A cysteine, with its sulfur-bearing side chain, sits on a helix of our target, a type III secretion protein from Pseudomonadota. Our binder is a nanobody, changed by one or two swaps at a time. All structures here are computed, and every effect on binding reflects a model's judgment of the interface, with nothing measured.

The target: MRRVFNVIDRGIANSPTNTETAPDNSIEAIQGTWAQALRCDFGRTRDAMLCRLAETTQELAHQYPNDAKVLLWNGIVLTGYAKSLGGLCALQFQAHAKASLERAIALAPNDGAAYLYLGLLYDHSPAAPYGFGDENIARSLLEQGLKLTLNSAEQLRRA

The starting nanobody: QVQLQESGGGLVQAGGSLRLSCAASRSDGYIAKMNWYRQPPGMQRELVATISFVGRTNYADSVKGRFTISRDRARNTVYLQMNSLKPEDTGVYYCNAIEYILYSRESYNYWGQGTQVTVSS

Predicted complex (target, then binder):
């Protein structure tokens, strides 16, 4: 079989800009739709909302690869979508959620939310070799995320 | 790198059906979209159908209701079911994959070699 080696698609999107962020209304729309999905009973309507939301957050994460909030929400949404799929299909989306949350932590290491969601993902994913699940890593991430969240709440009380 | 191999083309009478397959060589990349394009004789290549990573589909107006794109994730294969074929559907059909690069706006664009579809009247 002959290998076909295509030219990399190049444009303004080729250059990662270190400060470019998504419009605020994009994040608000994701948050609103996520909240609506959580209020739905499990079923086709909820799954369709999660599917559309996952496509949206993946495109935003590609467009804004250094926006920690986008990467956080991509991770949250992909985790939820993976749960709606279940089984072996979920593994692919869990892997993408993990990468997105790890990047969010790298960009915003004092935001506890990404640690909490990554910890939940380690707890939920199957253990090797099928997934990356690990209850010790999950516990460490959840403890760190709770610690960072409590620090933020304590700082607000002192203000 | 992703290698794409199309199959399933051939000669068919108008009103007939064909199913094209596109096998991808790798399952671990982020293939954000898989597309079918076609190039009619003497014309430019045109988009026919798209399936996204999450499974959302889109179709050119000229094929809506007649063509269906689908995916087998386990076999890393995308299909184009073509029903009610017309002579105007004649052309070379190409599989195309768009891979998003992790942590980057960059993407790779992969093409198969094409498979001939000929619809006779």
């Amino acid at each position: 079989m002959r290998r076909v080696f295509n030219v990399i698609d190049r444009g303004i999107a080729n250059s990662p800009t270190n400060t470019e962020t998504a419009p605020d209304n994009s994040i608000e729309a994701i948050q609103g739709t996520w909240a609506q999905a959580l209020r739905c009973d499990f079923g086709r309507t909820r799954d369709a909302m999660l599917c559309r939301l996952a496509e949206t957050t993946q495109e935003l994460a590609h467009q804004y690869p250094n926006d920690a909030k986008v990467l956080l929400w991509n991770g949250i949404v992909l985790t939820g979508y993976a749960k709606s799929l279940g089984g072996l299909c979920a593994l692919q989306f869990q892997a993408h959620a993990k990468a997105s949350l790890e990047r969010a932590i790298a960009l915003a290491p004092n935001d506890g939310a990404a640690y909490l969601y990554l910890g939940l993902l380690y707890d939920h994913s199957p253990a090797a070799p099928y997934g990356f699940g690990d209850e010790n890593i999950a516990r460490s991430l959840l403890e760190q995320g709770l610690k960072l969240t409590l620090n933020s709440a304590e700082q607000l009380r002192r203000a | 790198q992703v290698q794409l191999q199309e199959s399933g083309g051939g000669l068919v009478q108008a009103g007939g059906s064909l199913r094209l397959s596109c096998a991808a060589s790798r399952s671990d990349g982020y293939i954000a979209k898989m597309n079918w394009y076609r190039q009619p004789p003497g014309m430019q290549r045109e988009l026919v159908a798209t399936i996204s990573f999450v499974g959302r589909t889109n179709y050119a107006d000229s094929v809506k209701g007649r063509f269906t794109i689908s995916r087998d994730r386990a076999r890393n294969t995308v299909y184009l079911q073509m029903n009610s074929l017309k002579p105007e559907d004649t052309g070379v059909y190409y599989c195309n994959a768009i891979e998003y690069i992790l942590y980057s706006r960059e993407s790779y664009n992969y093409w198969g070699q094409g498979t001939q579809v000929t619809v006779s009247s």

Numbering runs sequentially along each chain, following no antibody scheme. The starting design, which the model cannot place reliably on the target, is the current lead.

What happens if we change the binder's glutamate 106 to aspartate and serine 107 to threonine, both in CDR3? This mutant is predicted to bind worse. Neither it nor the current lead has a dependable pose, so contacts cannot explain the result.

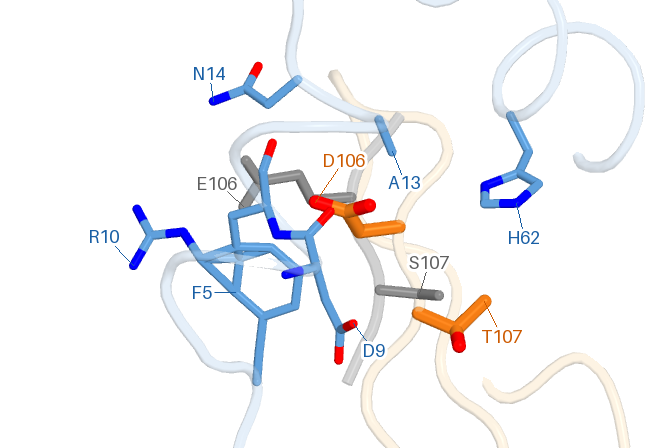
Glutamate 106 to aspartate and serine 107 to threonine, with old side chains gray, new ones orange, and target residues including Phe5, Asp9, Arg10 and His62 blue. Each close-up shows one of several predicted models, with close polar atoms joined by dashes; the description keeps to bonds found in a majority of the models.

How about tyrosine 100 to glycine, also in CDR3? The calculation disfavors it. The swap removes a ring and frees the backbone, but the binder's placement remains uncertain, and so does the cause.

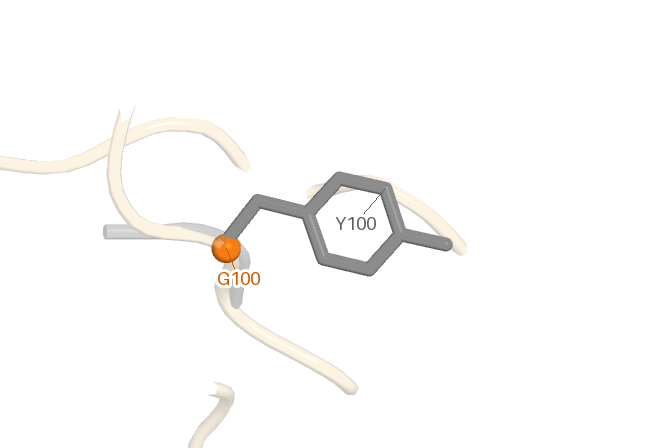
Tyrosine 100 to glycine, with the old binder laid onto the new pose and no target residue near enough to draw.

And tyrosine 100 to isoleucine, together with serine 27 to glycine in CDR1? The pair comes out behind in the prediction. Again there is no trustworthy interface to read, and the starting design remains the current lead.

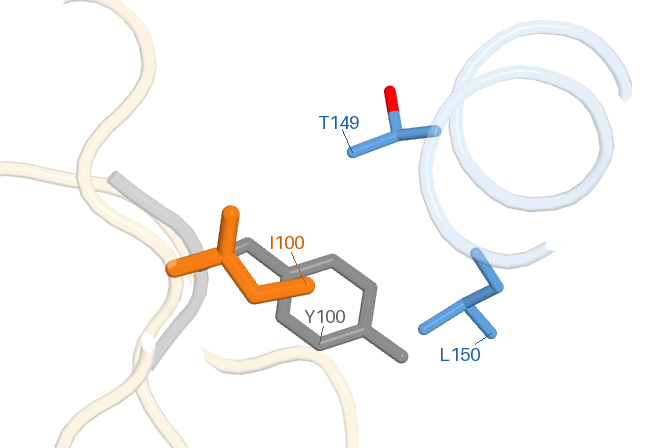
Tyrosine 100 to isoleucine near target Thr149 and Leu150, with the old binder laid onto the new pose.

What do you expect from arginine 56 to leucine in CDR2, with tyrosine 103 to glycine in CDR3? This mutant is predicted to bind better and becomes the current lead. A defined pose emerges, with binder Leu56 resting against target Cys51, Arg52 and Glu55, while binder Gly103 only grazes target Pro65, Asn66 and Arg103. Leucine may suit the cysteine and spare the binder a positive charge beside target Arg52, and glycine may relieve crowding. We cannot credit either swap alone.

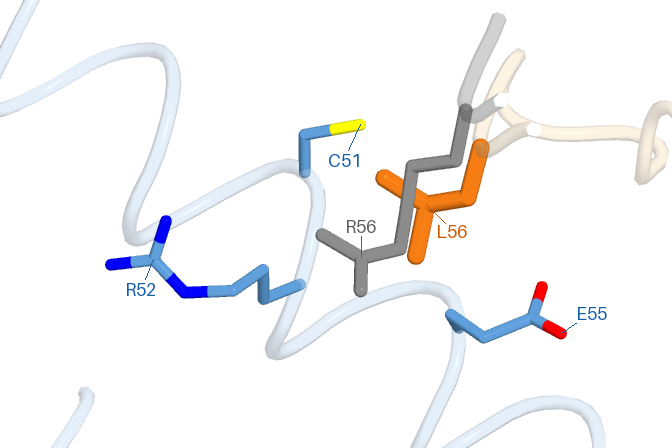
Arginine 56 to leucine beside target Cys51, Arg52 and Glu55.

What if we change phenylalanine 53 to leucine in CDR2 and tyrosine 100 to histidine? The mutant falls far behind in the prediction. In the current lead, binder Phe53 lies against target Phe93 and His96, while binder Tyr100 hydrogen-bonds to target Glu59 and leans on it and His62. The mutant has no reliable pose, and either swap could be responsible.

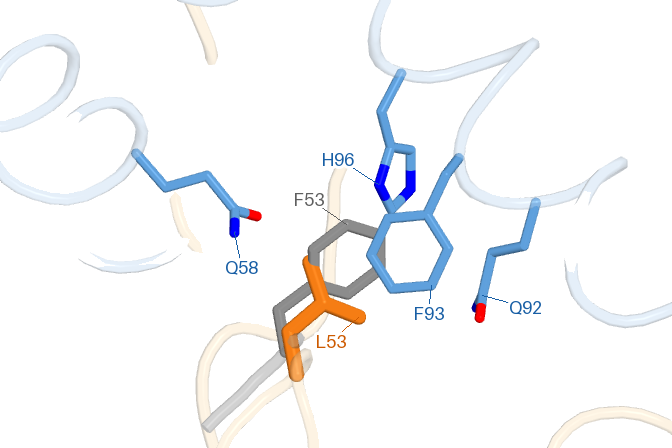
Phenylalanine 53 to leucine among target Gln58, Gln92, Phe93 and His96.

How does CDR3 take glycine 103 to arginine plus tyrosine 108 to leucine? The calculation strongly disfavors them. Binder Tyr108 has no lasting target contact to lose, yet the placement becomes uncertain. The new arginine may be repelled by the target's own Arg103, or losing the tyrosine may unsettle the loop.

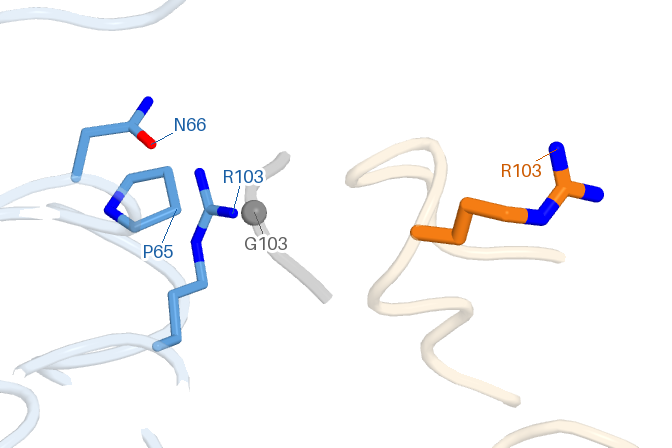
Glycine 103 to arginine, laid onto the earlier pose near target Pro65, Asn66 and Arg103.

What about tyrosine 30 to phenylalanine in CDR1? It is predicted to bind worse. Binder Tyr30 nestles against target Gln58 and His96 and hydrogen-bonds to that glutamine. Phenylalanine keeps the ring but lacks the hydroxyl, and the pose is no longer dependable, suggesting that the hydrogen bond helps position the binder.

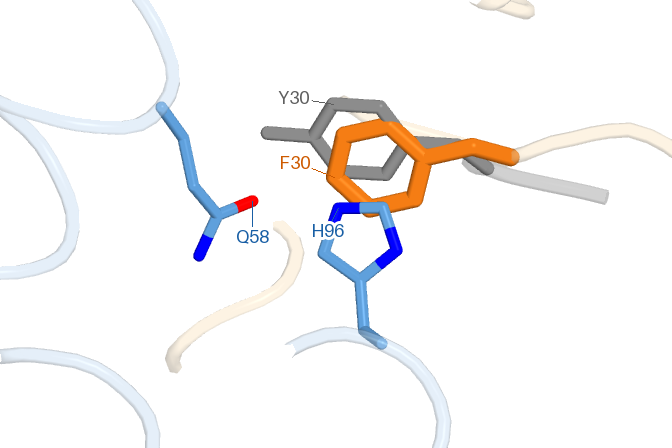
Tyrosine 30 to phenylalanine beside target Gln58 and His96.

Next door, what does glycine 29 to tyrosine do? It comes out about level in the prediction. Where glycine just brushes target His96, binder Tyr29 makes a backbone hydrogen bond to it and lies against target Gln92 and Ala95. But the pose shifts, and binder Tyr30 loses its hydrogen bond and packing with target Gln58. Gains and losses seem to cancel, and the swap is not kept.

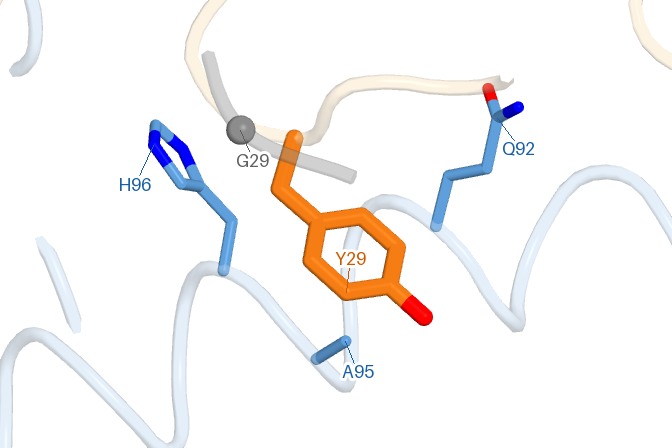
Glycine 29 to tyrosine near target Gln92, Ala95 and His96, with the old binder laid onto the new pose.

How would serine 52 to glutamate fare in CDR2? This mutant is predicted to bind far worse. Binder Ser52 hydrogen-bonds to target Glu55, whereas the mutant cannot be placed with confidence. Replacing a small hydrogen-bond donor with a longer acid probably sets negative charges against each other.

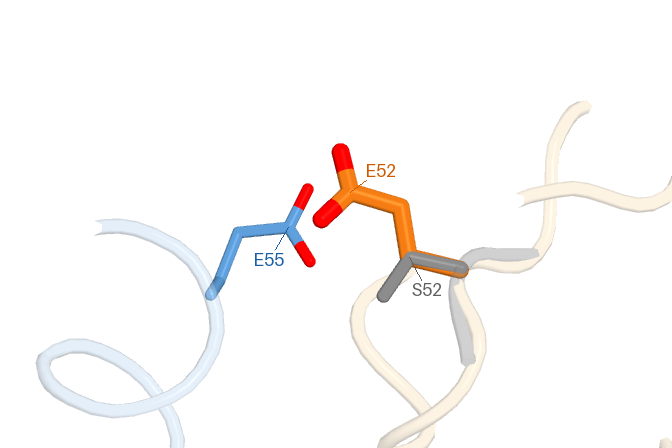
Serine 52 to glutamate, laid onto the earlier pose beside target Glu55.

What of leucine 102 to isoleucine in CDR3? The calculation favors it, and it joins the current lead. Both side chains rest on target Arg103. Elsewhere, binder Phe53 gains contact with target Gln92, while the binder's framework Arg73 leaves target Cys89. Branching nearer the backbone may adjust the loop, but the contacts do not clearly explain the gain.

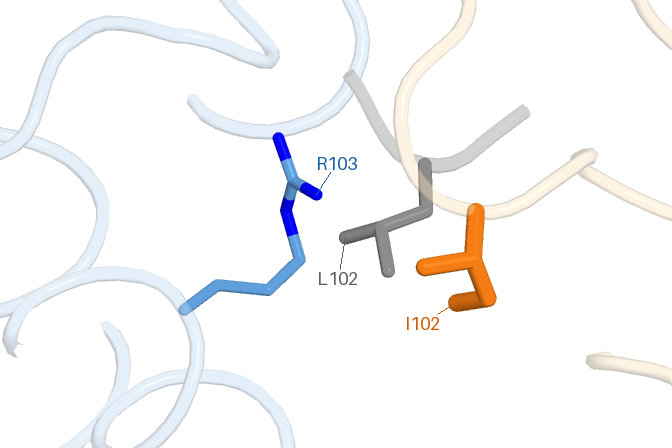
Leucine 102 to isoleucine beside target Arg103.

Back in CDR2, what follows from leucine 56 to tyrosine? It comes out far behind in the prediction. Binder Tyr56 keeps leucine's contacts with target Cys51, Arg52 and Glu55, and adds a hydrogen bond to the Arg52 backbone. Over in CDR3, however, binder Ser104 loses its backbone hydrogen bond to target His62. The larger ring may nudge the whole binder, so an added bond need not mean a gain.

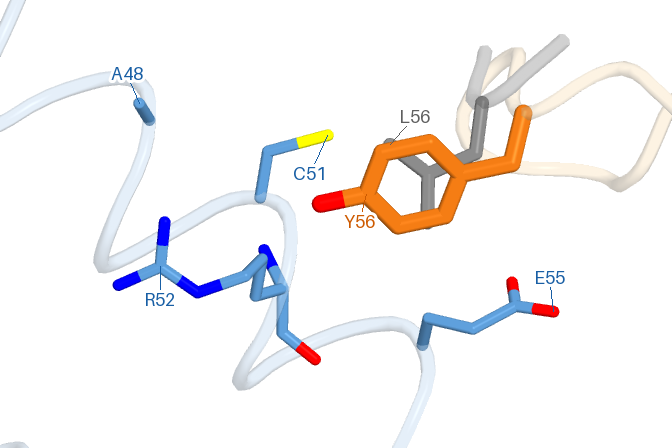
Leucine 56 to tyrosine among target Ala48, Cys51, Arg52 and Glu55.

What is your guess for phenylalanine 53 to asparagine? It is predicted to bind better and is carried forward. The binder's ring touches target Gln58, Gln92, Phe93 and His96, whereas asparagine keeps the Phe93 contact and hydrogen-bonds to Gln58. Binder Lys33 also gains a salt bridge with target Glu59, and binder Ile102 reaches target Ala99. In exchange, binder Val54 leaves target Ala54, and binder Arg73 loses its hydrogen bond to target Gln92 and its contact with Phe93. The new polar pairings plausibly outweigh these losses.

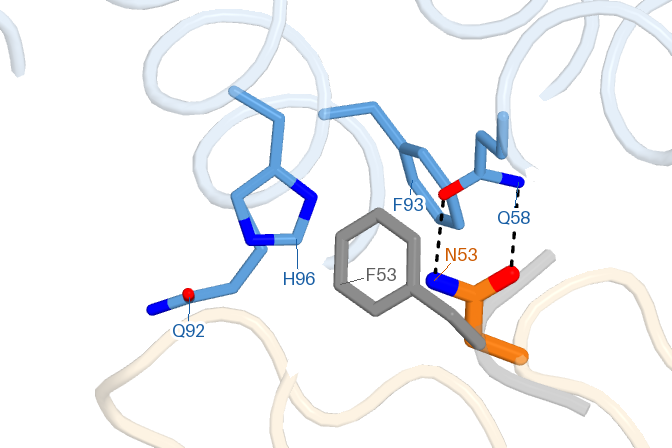
Phenylalanine 53 to asparagine among target Gln58, Gln92, Phe93 and His96.

What happens with serine 104 to leucine and glutamate 106 to arginine in CDR3? The pair is heavily disfavored by the calculation. Binder Ser104 only skims target His62 and Pro65, as binder Glu106 does target Ile8 and His62, yet the mutant has no settled placement. Such light contacts explain little, though loop shape or charge may matter.

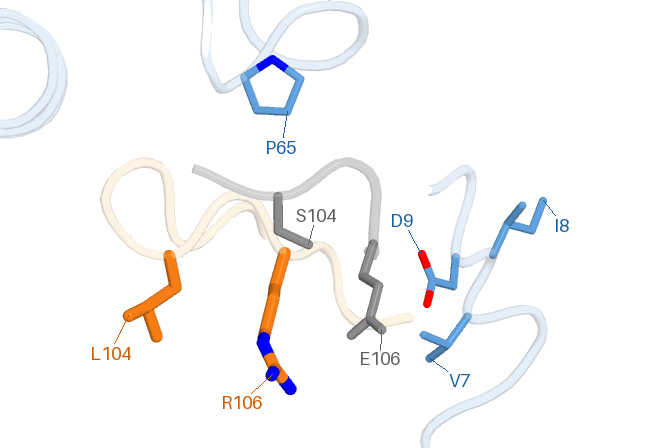
Serine 104 to leucine and glutamate 106 to arginine, laid onto the earlier pose near target Val7, Ile8, Asp9 and Pro65.

And serine 52 to asparagine with glycine 103 to aspartate? This mutant is predicted to bind much worse, and its pose becomes unreliable. Asparagine may not reproduce serine's hydrogen bond to target Glu55, and aspartate may not fit where glycine passes target Pro65, Asn66 and Arg103. Their effects cannot be separated.

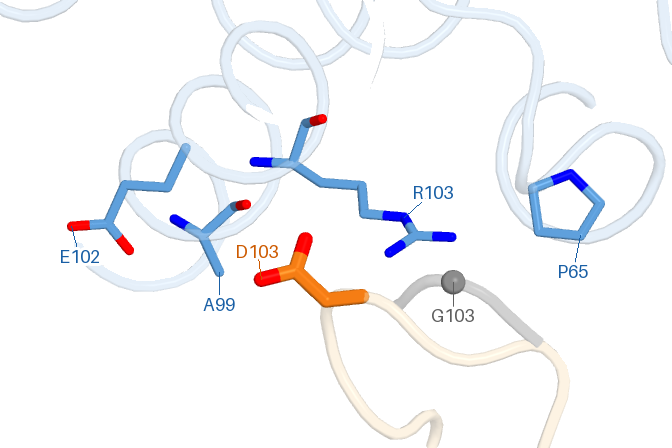
Glycine 103 to aspartate, laid onto the earlier pose near target Pro65, Ala99, Glu102 and Arg103.

How about valine 54 to leucine in CDR2? It lands far behind in the prediction. Both residues touch target Glu55, Tyr81 and Phe93 and make a backbone hydrogen bond to Tyr81. Leucine trades target Cys51 for Ala54, and binder Arg105 gains contact with target Gln63. These modest changes hardly explain so large a drop, though the compact valine may simply fit better.

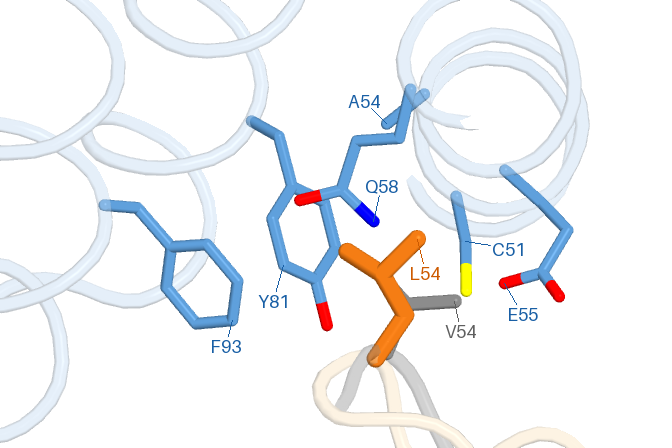
Valine 54 to leucine among target Cys51, Ala54, Glu55, Tyr81 and Phe93.

The best design overall carries phenylalanine 53 to asparagine, arginine 56 to leucine, leucine 102 to isoleucine and tyrosine 103 to glycine. It is predicted to bind far better than the start, with moderate confidence in its interface.

Its sequence: QVQLQESGGGLVQAGGSLRLSCAASRSDGYIAKMNWYRQPPGMQRELVATISNVGLTNYADSVKGRFTISRDRARNTVYLQMNSLKPEDTGVYYCNAIEYIIGSRESYNYWGQGTQVTVSS

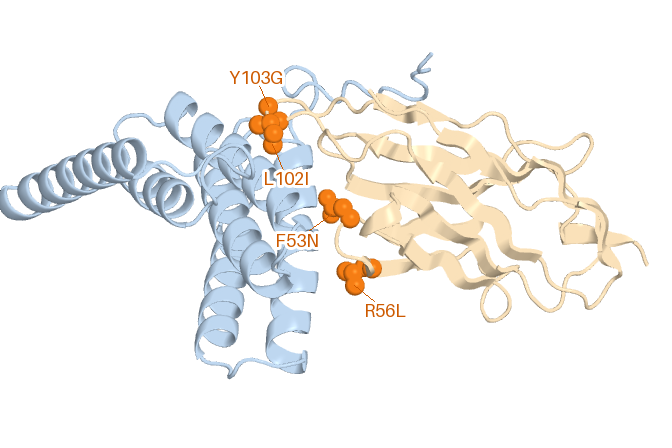
The final complex, with the target pale blue, the binder pale orange, and side chains that differ from the start as orange spheres.

So what does this target want? In CDR2, the predictions favor modest aliphatic side chains, Val54 and Leu56, around target Cys51, and small polar ones, Ser52 and Asn53, for target Glu55 and Gln58 respectively. The favored interface also uses binder Tyr30 to hydrogen-bond with target Gln58, and binder Lys33 and Tyr100 to engage target Glu59. In CDR3, Ile102 rests on target Ala99 and Arg103, while binder Arg105 hydrogen-bonds with target His62 and Gln63. The predictions argue against an acid at binder position 52, extra bulk at 54 or 56, and losing the hydroxyl at 30. They also lean toward keeping binder Gly103, Ser104 and Glu106, although that evidence comes only from paired swaps.